Reading a minibinder interface on an HTH HARE-type domain protein

The starting design is a 64-residue, three-helix minibinder, modelled against an HTH HARE-type domain-containing protein from the Parcubacteria group.

Target: MNKQAEGLVNQIKGLIDELAQMTDSSSKKVNSKGASTVEKTKGAIGGLNILLKEGFFDTPQDLSSVLKKLQEIGRYYPRPSVAMNLLNLTKKRILTRIKNKTTKGWQYVIHK

Starting design: SFNVDVDAVPWDLDGDTIDSVTRFAYEQEGAELIDAVFEEVEDDEERMKRAFANMYIAWKEAQQ

Co-folded model of the target and the binder:
């Protein structure tokens, strides 16, 4: 019984409904054309590629450690961007995921 | 449960697209709310994919 997890679960249920309704009712609140991201940079994947080349993933790393390492090299990315890119790398068999039973979170390590 | 079709998302998205979808969601809902959702679901692949699918569909529709 984790009270932080309980609060987050309630928030997530509301957010998921809000996202679904946003899709249906169209998001016109923010300059509906200017809301899209215009910068075409190598986002979080660029930073993750740097970490891959440095051998950072030769040992298991959780999401928080990945974010911290990116910040240490001057790369600041949204958490969901890093998380989804890590998942994508796992799907491409560049990384693999290991469940840490102690922290209950995933760790990412180079795929053999 | 949600009416989101996870299969409508091409799960071979490149990293630039993932970043664009995420930044759009930040603009629409706020970074704190979006981060809290992902902190809760990132340990459950199916739920994380659903959260992202919602964001992706909203982003695709906004491109019109």
């Amino acid at each position: 019984m984790n009270k932080q997890a309980e609060g987050l679960v309630n928030q997530i249920k509301g957010l998921i409904d809000e996202l679904a309704q946003m899709t249906d009712s169209s998001s016109k609140k923010v300059n509906s054309k200017g809301a899209s991201t215009v910068e075409k940079t190598k986002g979080a994947i660029g930073g993750l590629n740097i970490l891959l080349k440095e051998g950072f993933f030769d040992t298991p790393q959780d999401l928080s450690s990945v974010l911290k390492k990116l910040q240490e090299i001057g790369r600041y990315y949204p958490r969901p961007s890093v998380a989804m890119n890590l998942l994508n790398l796992t799907k491409k068999r560049i990384l693999t995921r290991i469940k840490n039973k102690t922290t209950k979170g995933w760790q990412y390590v180079i795929h053999k | 449960s949600f009416n989101v079709d996870v299969d409508a998302v091409p799960w071979d998205l490149d990293g630039d697209t993932i970043d664009s979808v995420t930044r759009f969601a930040y603009e629409q809902e706020g970074a704190e709310l979006i981060d809290a959702v992902f902190e809760e679901v990132e340990d459950d692949e199916e739920r994380m994919k659903r959260a992202f699918a919602n964001m992706y569909i909203a982003w695709k529709e906004a491109q019109q």

The binder's first helix lies against target Gly43, Pro78, Pro80 and Ser81. Binder Trp11, Ile18, Phe38, Met48 and Phe52 gather around target Met84, while binder Glu42 and Glu45 form salt bridges nearby. Every structure and effect on binding here is computed, not measured. Substitutions are always in the binder, and each mutant is built from and compared with the working design, the best so far.

1. Aspartate 16 goes to tyrosine and isoleucine 18 to methionine. Asp16 hydrogen-bonds to the backbone of target Gly43, and Ile18 rests on target Met84, Asn85 and Asn88. What affinity change is expected? Prediction: a decrease. Tyr16 leans on target Lys42 without the hydrogen bond, and Met18 misses Asn88. Either loss could contribute.

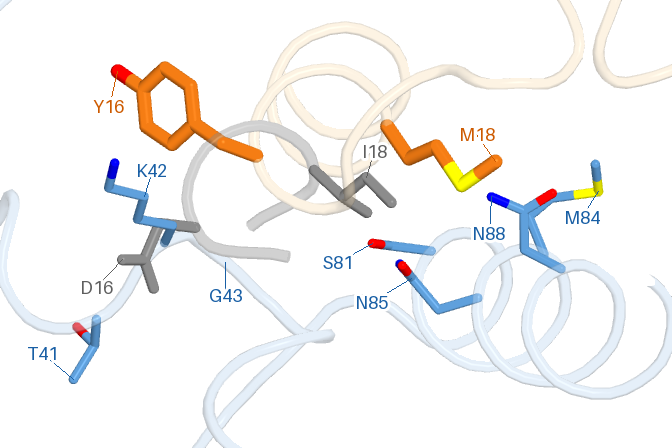
Positions 16 and 18 become Tyr and Met near target Lys42, Gly43 and Met84, with old side chains gray, new ones orange and target residues blue. The close-ups each come from a single predicted structure, whose polar contacts are dashed; some don't hold up in repeat predictions, and the text doesn't count them.

2. Aspartate 16, bonded to target Gly43, becomes glutamine, and valine 37, against target Ile12, becomes isoleucine. True or false: this mutant binds less tightly. Prediction: false; binding is roughly equal, so the working design stays. Gln16 only grazes target Lys42, and Ile37 has no lasting contact. The binder shifts and its Asp19 bonds to the backbone of target Ala44, perhaps compensating.

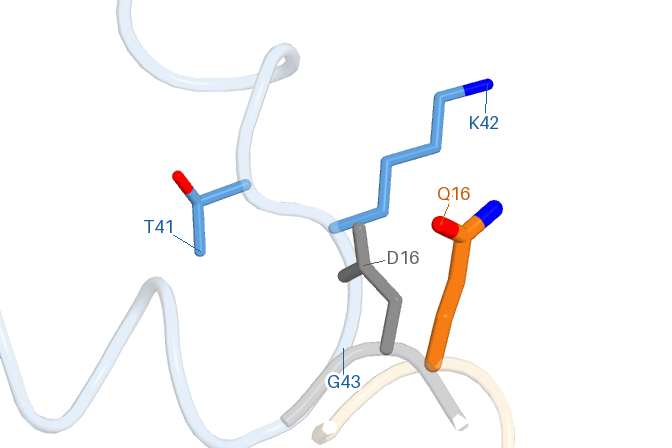
Asp16 to Gln, beside target Thr41, Lys42 and Gly43.

3. Phenylalanine 2 goes to histidine and alanine 62 to methionine. Phe2 brushes target Lys13, and Ala62 has no regular partner. Stronger binder, weaker binder or no change? Prediction: no change, and neither is kept. The new residues make no stable target contact, suggesting that the chain ends contribute little.

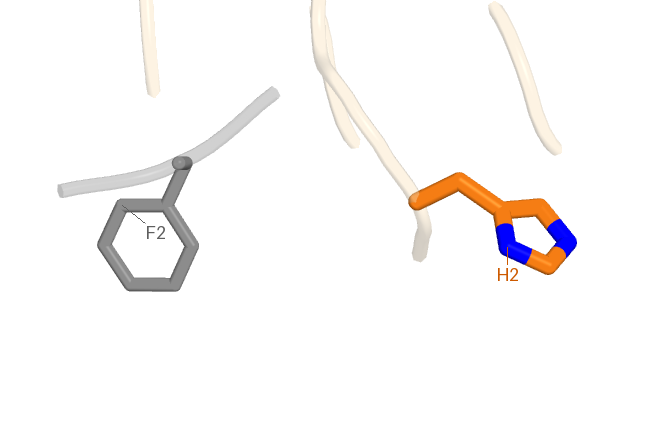
Phe2 to His, with no target residue close enough to draw.

4. Glutamate 27, which has no target partner, goes to arginine, and aspartate 43, whose backbone bonds to target Trp106, goes to asparagine. How is affinity expected to move? Prediction: upward, making this the working design. The binder repositions, and Asn43 nestles against target Gly105 and Trp106, adding a side-chain bond to the Trp106 backbone. An amide can both donate and accept hydrogen bonds, which may suit this strand. Arg27 stays out of contact but could help indirectly.

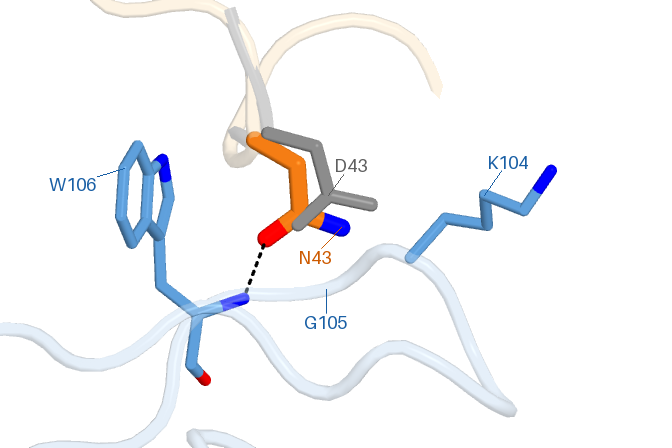
Asp43 to Asn, beside target Lys104, Gly105 and Trp106.

5. Isoleucine 18, now on target Ser81 and Met84, becomes threonine, and the noncontacting arginine 27 becomes phenylalanine. True or false: binding weakens. Prediction: true, and greatly. No reliable bound arrangement emerges, so there are no new contacts to read. A smaller, polar residue may cover Met84 poorly, but Phe27 could also be responsible.

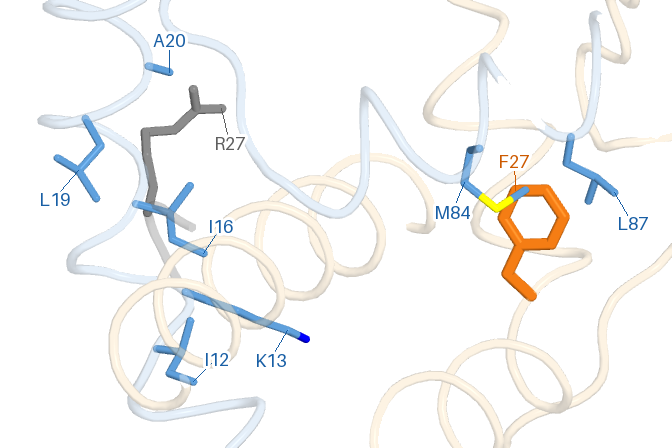
Arg27 to Phe, overlaid on the earlier pose near target Ile12, Ile16 and Leu19.

6. Phenylalanine 38 goes to tryptophan and glutamate 39 to arginine. Phe38 touches target Pro80, and Glu39 forms a salt bridge with target Arg79. Is this a stronger, weaker or unchanged binder? Prediction: stronger, and both substitutions carry forward. In a shifted pose, Trp38 spans target Pro80, Ala83 and Met84. Arg39 lies against Arg79 despite their like charges, and binder Asn43 loses some contact with target Trp106. The broader ring's nonpolar packing plausibly outweighs these costs.

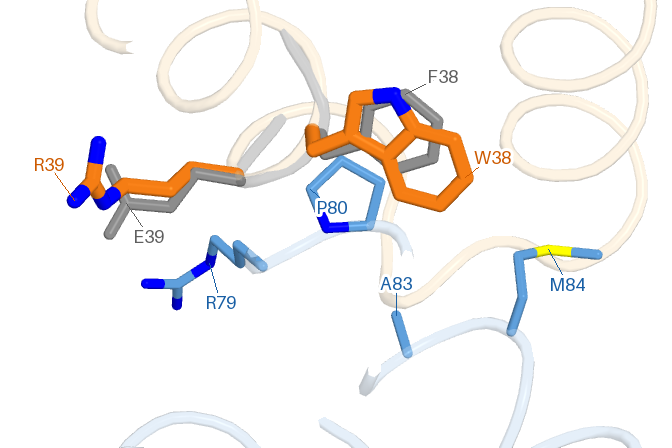
Phe38 to Trp and Glu39 to Arg, beside target Arg79, Pro80, Ala83 and Met84.

7. Aspartate 19 becomes serine and phenylalanine 52 becomes histidine. Asp19 touches target Gly43 and bonds to target Ser81 and the Ala44 backbone; Phe52 sits on target Met84. What should happen to affinity? Prediction: it falls. Ser19 scarcely reaches Gly43 and Ser81, and binder Asp16 loses its Gly43 bond. His52 still meets Met84. Serine may be too short, or histidine too polar.

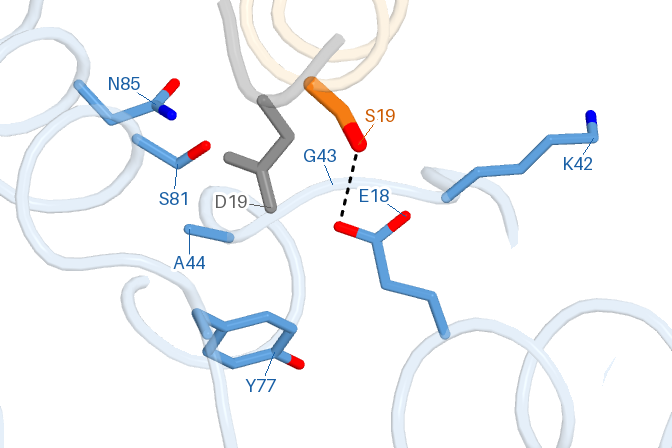
Asp19 to Ser, near target Gly43, Ala44 and Ser81.

8. Arginine 23, on target Pro78, goes to isoleucine, and tryptophan 38, on target Pro80, Ala83 and Met84, goes to arginine. True or false: the mutant binds more weakly. Prediction: true, by a wide margin. Neither new residue holds a target contact, and the binder moves, breaking its Asp16 hydrogen bonds. A charged side chain probably replaces the ring poorly on this nonpolar patch, though Ile23 may add to the loss.

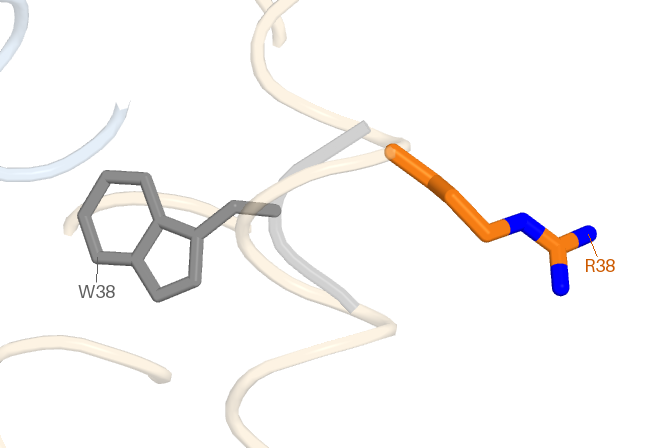
Trp38 to Arg, with no target residue within drawing range.

9. Valine 21 goes to isoleucine and threonine 22 to alanine. Val21 has no target partner, while Thr22 touches target Pro78 and Pro80 and bonds to target Ser81. Which bin fits: stronger, weaker or no change? Prediction: stronger, giving a new working design. Ala22 fits against the same residues without the hydrogen bond, and binder Asn43 regains its contacts with target Trp106. A small, helix-favoring residue may seat better here, while Ile21, still off the target, might steady the binder.

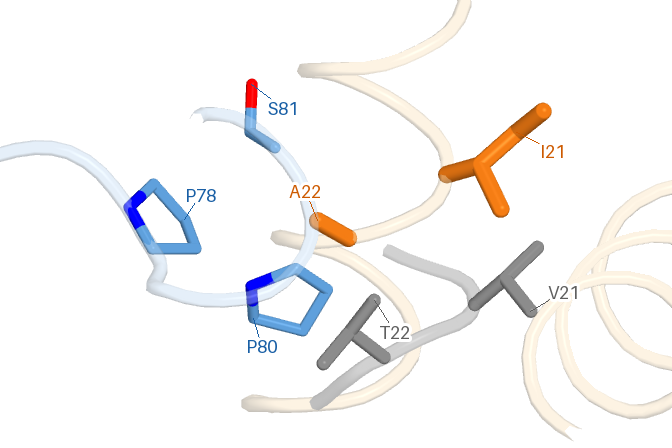
Val21 to Ile and Thr22 to Ala, near target Pro78, Pro80 and Ser81.

10. Aspartate 14, with no target contact, becomes serine, and arginine 23, on target Pro78, becomes leucine. What is the expected effect on affinity? Prediction: none to speak of, so the working design stands. The binder shifts, Ser14 remains unengaged and Leu23 keeps the Pro78 contact. That contact seems not to require a charge.

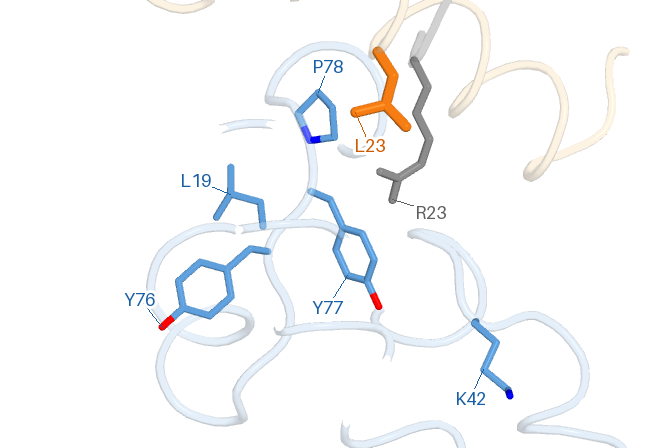
Arg23 to Leu, beside target Tyr76, Tyr77 and Pro78.

11. Aspartate 16 goes to glycine and phenylalanine 52 to tyrosine. Asp16 now bonds to the backbone of target Lys42 and Gly43, and Phe52 touches target Met84. True or false: binding is looser. Prediction: true. Gly16 only skims that loop, Tyr52 stays on Met84, and binder Leu13 loses its backbone bond to target Asn88. Glycine may loosen the first helix, or the added hydroxyl may fit badly.

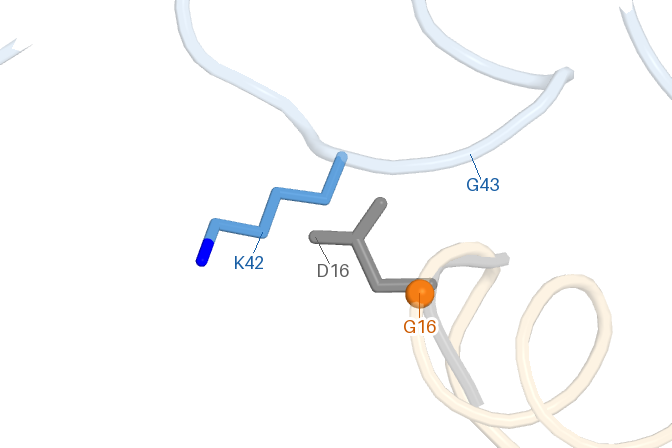
Asp16 to Gly, beside target Lys42 and Gly43.

12. Alanine 22, against target Pro78, Pro80 and Ser81, becomes glutamine, and phenylalanine 52, on target Met84, becomes asparagine. Stronger, weaker or the same? Prediction: much weaker, with no trustworthy placement of the binder. Glutamine may crowd the prolines, and asparagine offers Met84 little nonpolar surface, but their effects cannot be separated.

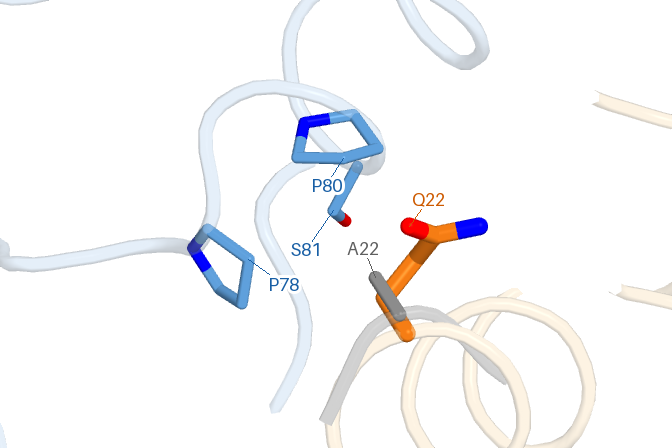
Ala22 to Gln, overlaid on the earlier pose beside target Pro78, Pro80 and Ser81.

13. Glutamate 42 goes to phenylalanine and phenylalanine 52 to tryptophan. Glu42 touches target Leu63 and pairs with target Arg79; Phe52 meets target Met84. Which way is affinity expected to go? Prediction: down. Phe42 reaches target Leu63, Ala83 and Tyr108 but gives up the salt bridge. Trp52 remains on Met84 while binder Met48 leaves it. Lost charge pairing or excess bulk could explain the drop.

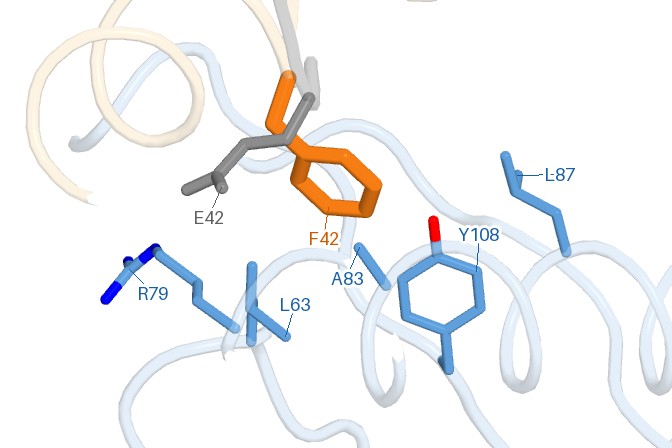
Glu42 to Phe, among target Leu63, Arg79, Ala83 and Tyr108.

14. Glycine 15, just brushing target Ile45 and Asn85, becomes glutamine, and phenylalanine 52, on target Met84, becomes leucine. True or false: affinity drops. Prediction: true. Gln15 presses against Ile45 and Asn85, and Leu52 retains Met84, but backbone bonds to target Asn88 and Trp106 disappear. Either size change may disturb the fit elsewhere.

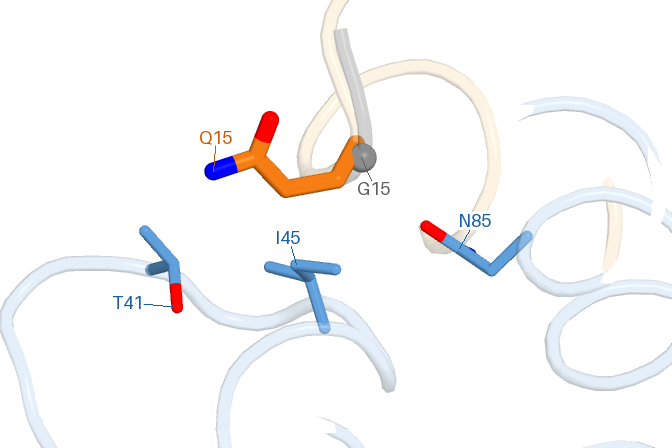
Gly15 to Gln, near target Thr41, Ile45 and Asn85.

15. Aspartate 35, against target Arg79, goes to asparagine, and glutamate 45, paired with target Arg97, goes to aspartate. Does this sort as stronger, weaker or unchanged? Prediction: unchanged, and the pair is not adopted. Asn35 only lightly meets target Arg79 and Pro80, while Asp45 preserves the salt bridge, suggesting that either acid can serve.

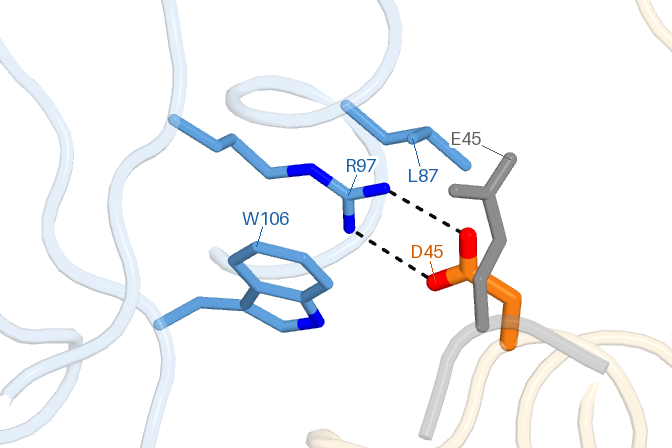
Glu45 to Asp, near target Leu87, Arg97 and Trp106.

16. Arginine 39 goes to alanine and asparagine 43 to aspartate. Arg39 lies against target Arg79, and Asn43 touches target Gly105 and bonds to target Trp106. What affinity change is expected? Prediction: a large decrease. Ala39 hardly reaches Arg79. Asp43 keeps Gly105 and a bond to the Trp106 backbone, but its own backbone now bonds to target Lys99 instead. Lost packing at either site may matter, though the contacts do not fully explain so large a fall.

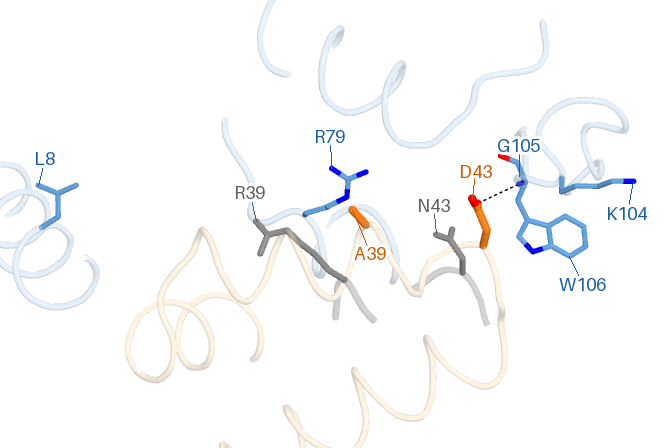
Arg39 to Ala and Asn43 to Asp, with target Arg79, Gly105 and Trp106.

The best design overall is mutant 9, with a confidently modelled interface and far stronger predicted binding than the start. It carries Ile21, Ala22, Arg27, Trp38, Arg39 and Asn43.

Final design: SFNVDVDAVPWDLDGDTIDSIARFAYRQEGAELIDAVWREVENDEERMKRAFANMYIAWKEAQQ

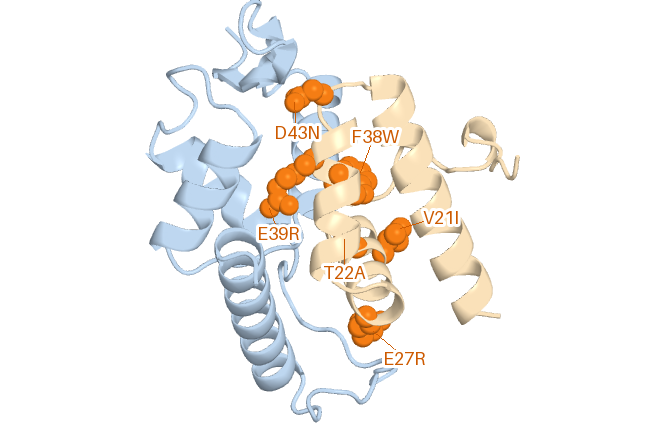
The final complex, with the target pale blue, the binder pale orange and side chains that differ from the start as orange spheres.

Since substitutions come in pairs, individual preferences remain inferences. The predictions favor nonpolar cover for target Pro80 and Met84: a broad ring at binder position 38, supported by Trp11, Ile18, Tyr26, Met48 and Phe52. They favor a small residue at 22, against the target's prolines. Around this core, they favor binder Asp16 and Asp19 near target Gly43 and Ser81, Asn43 along the target's Trp106 strand, and acids at 42 and 45 facing target Arg79 and Arg97. Binder Arg39 is compatible with this arrangement despite its charge.

The predictions argue against charge at binder position 38, a long side chain at 22 and shortening 18, 19 or 39. They also discourage replacing Phe52, since every mutant that does so fares worse, although each carries a second substitution.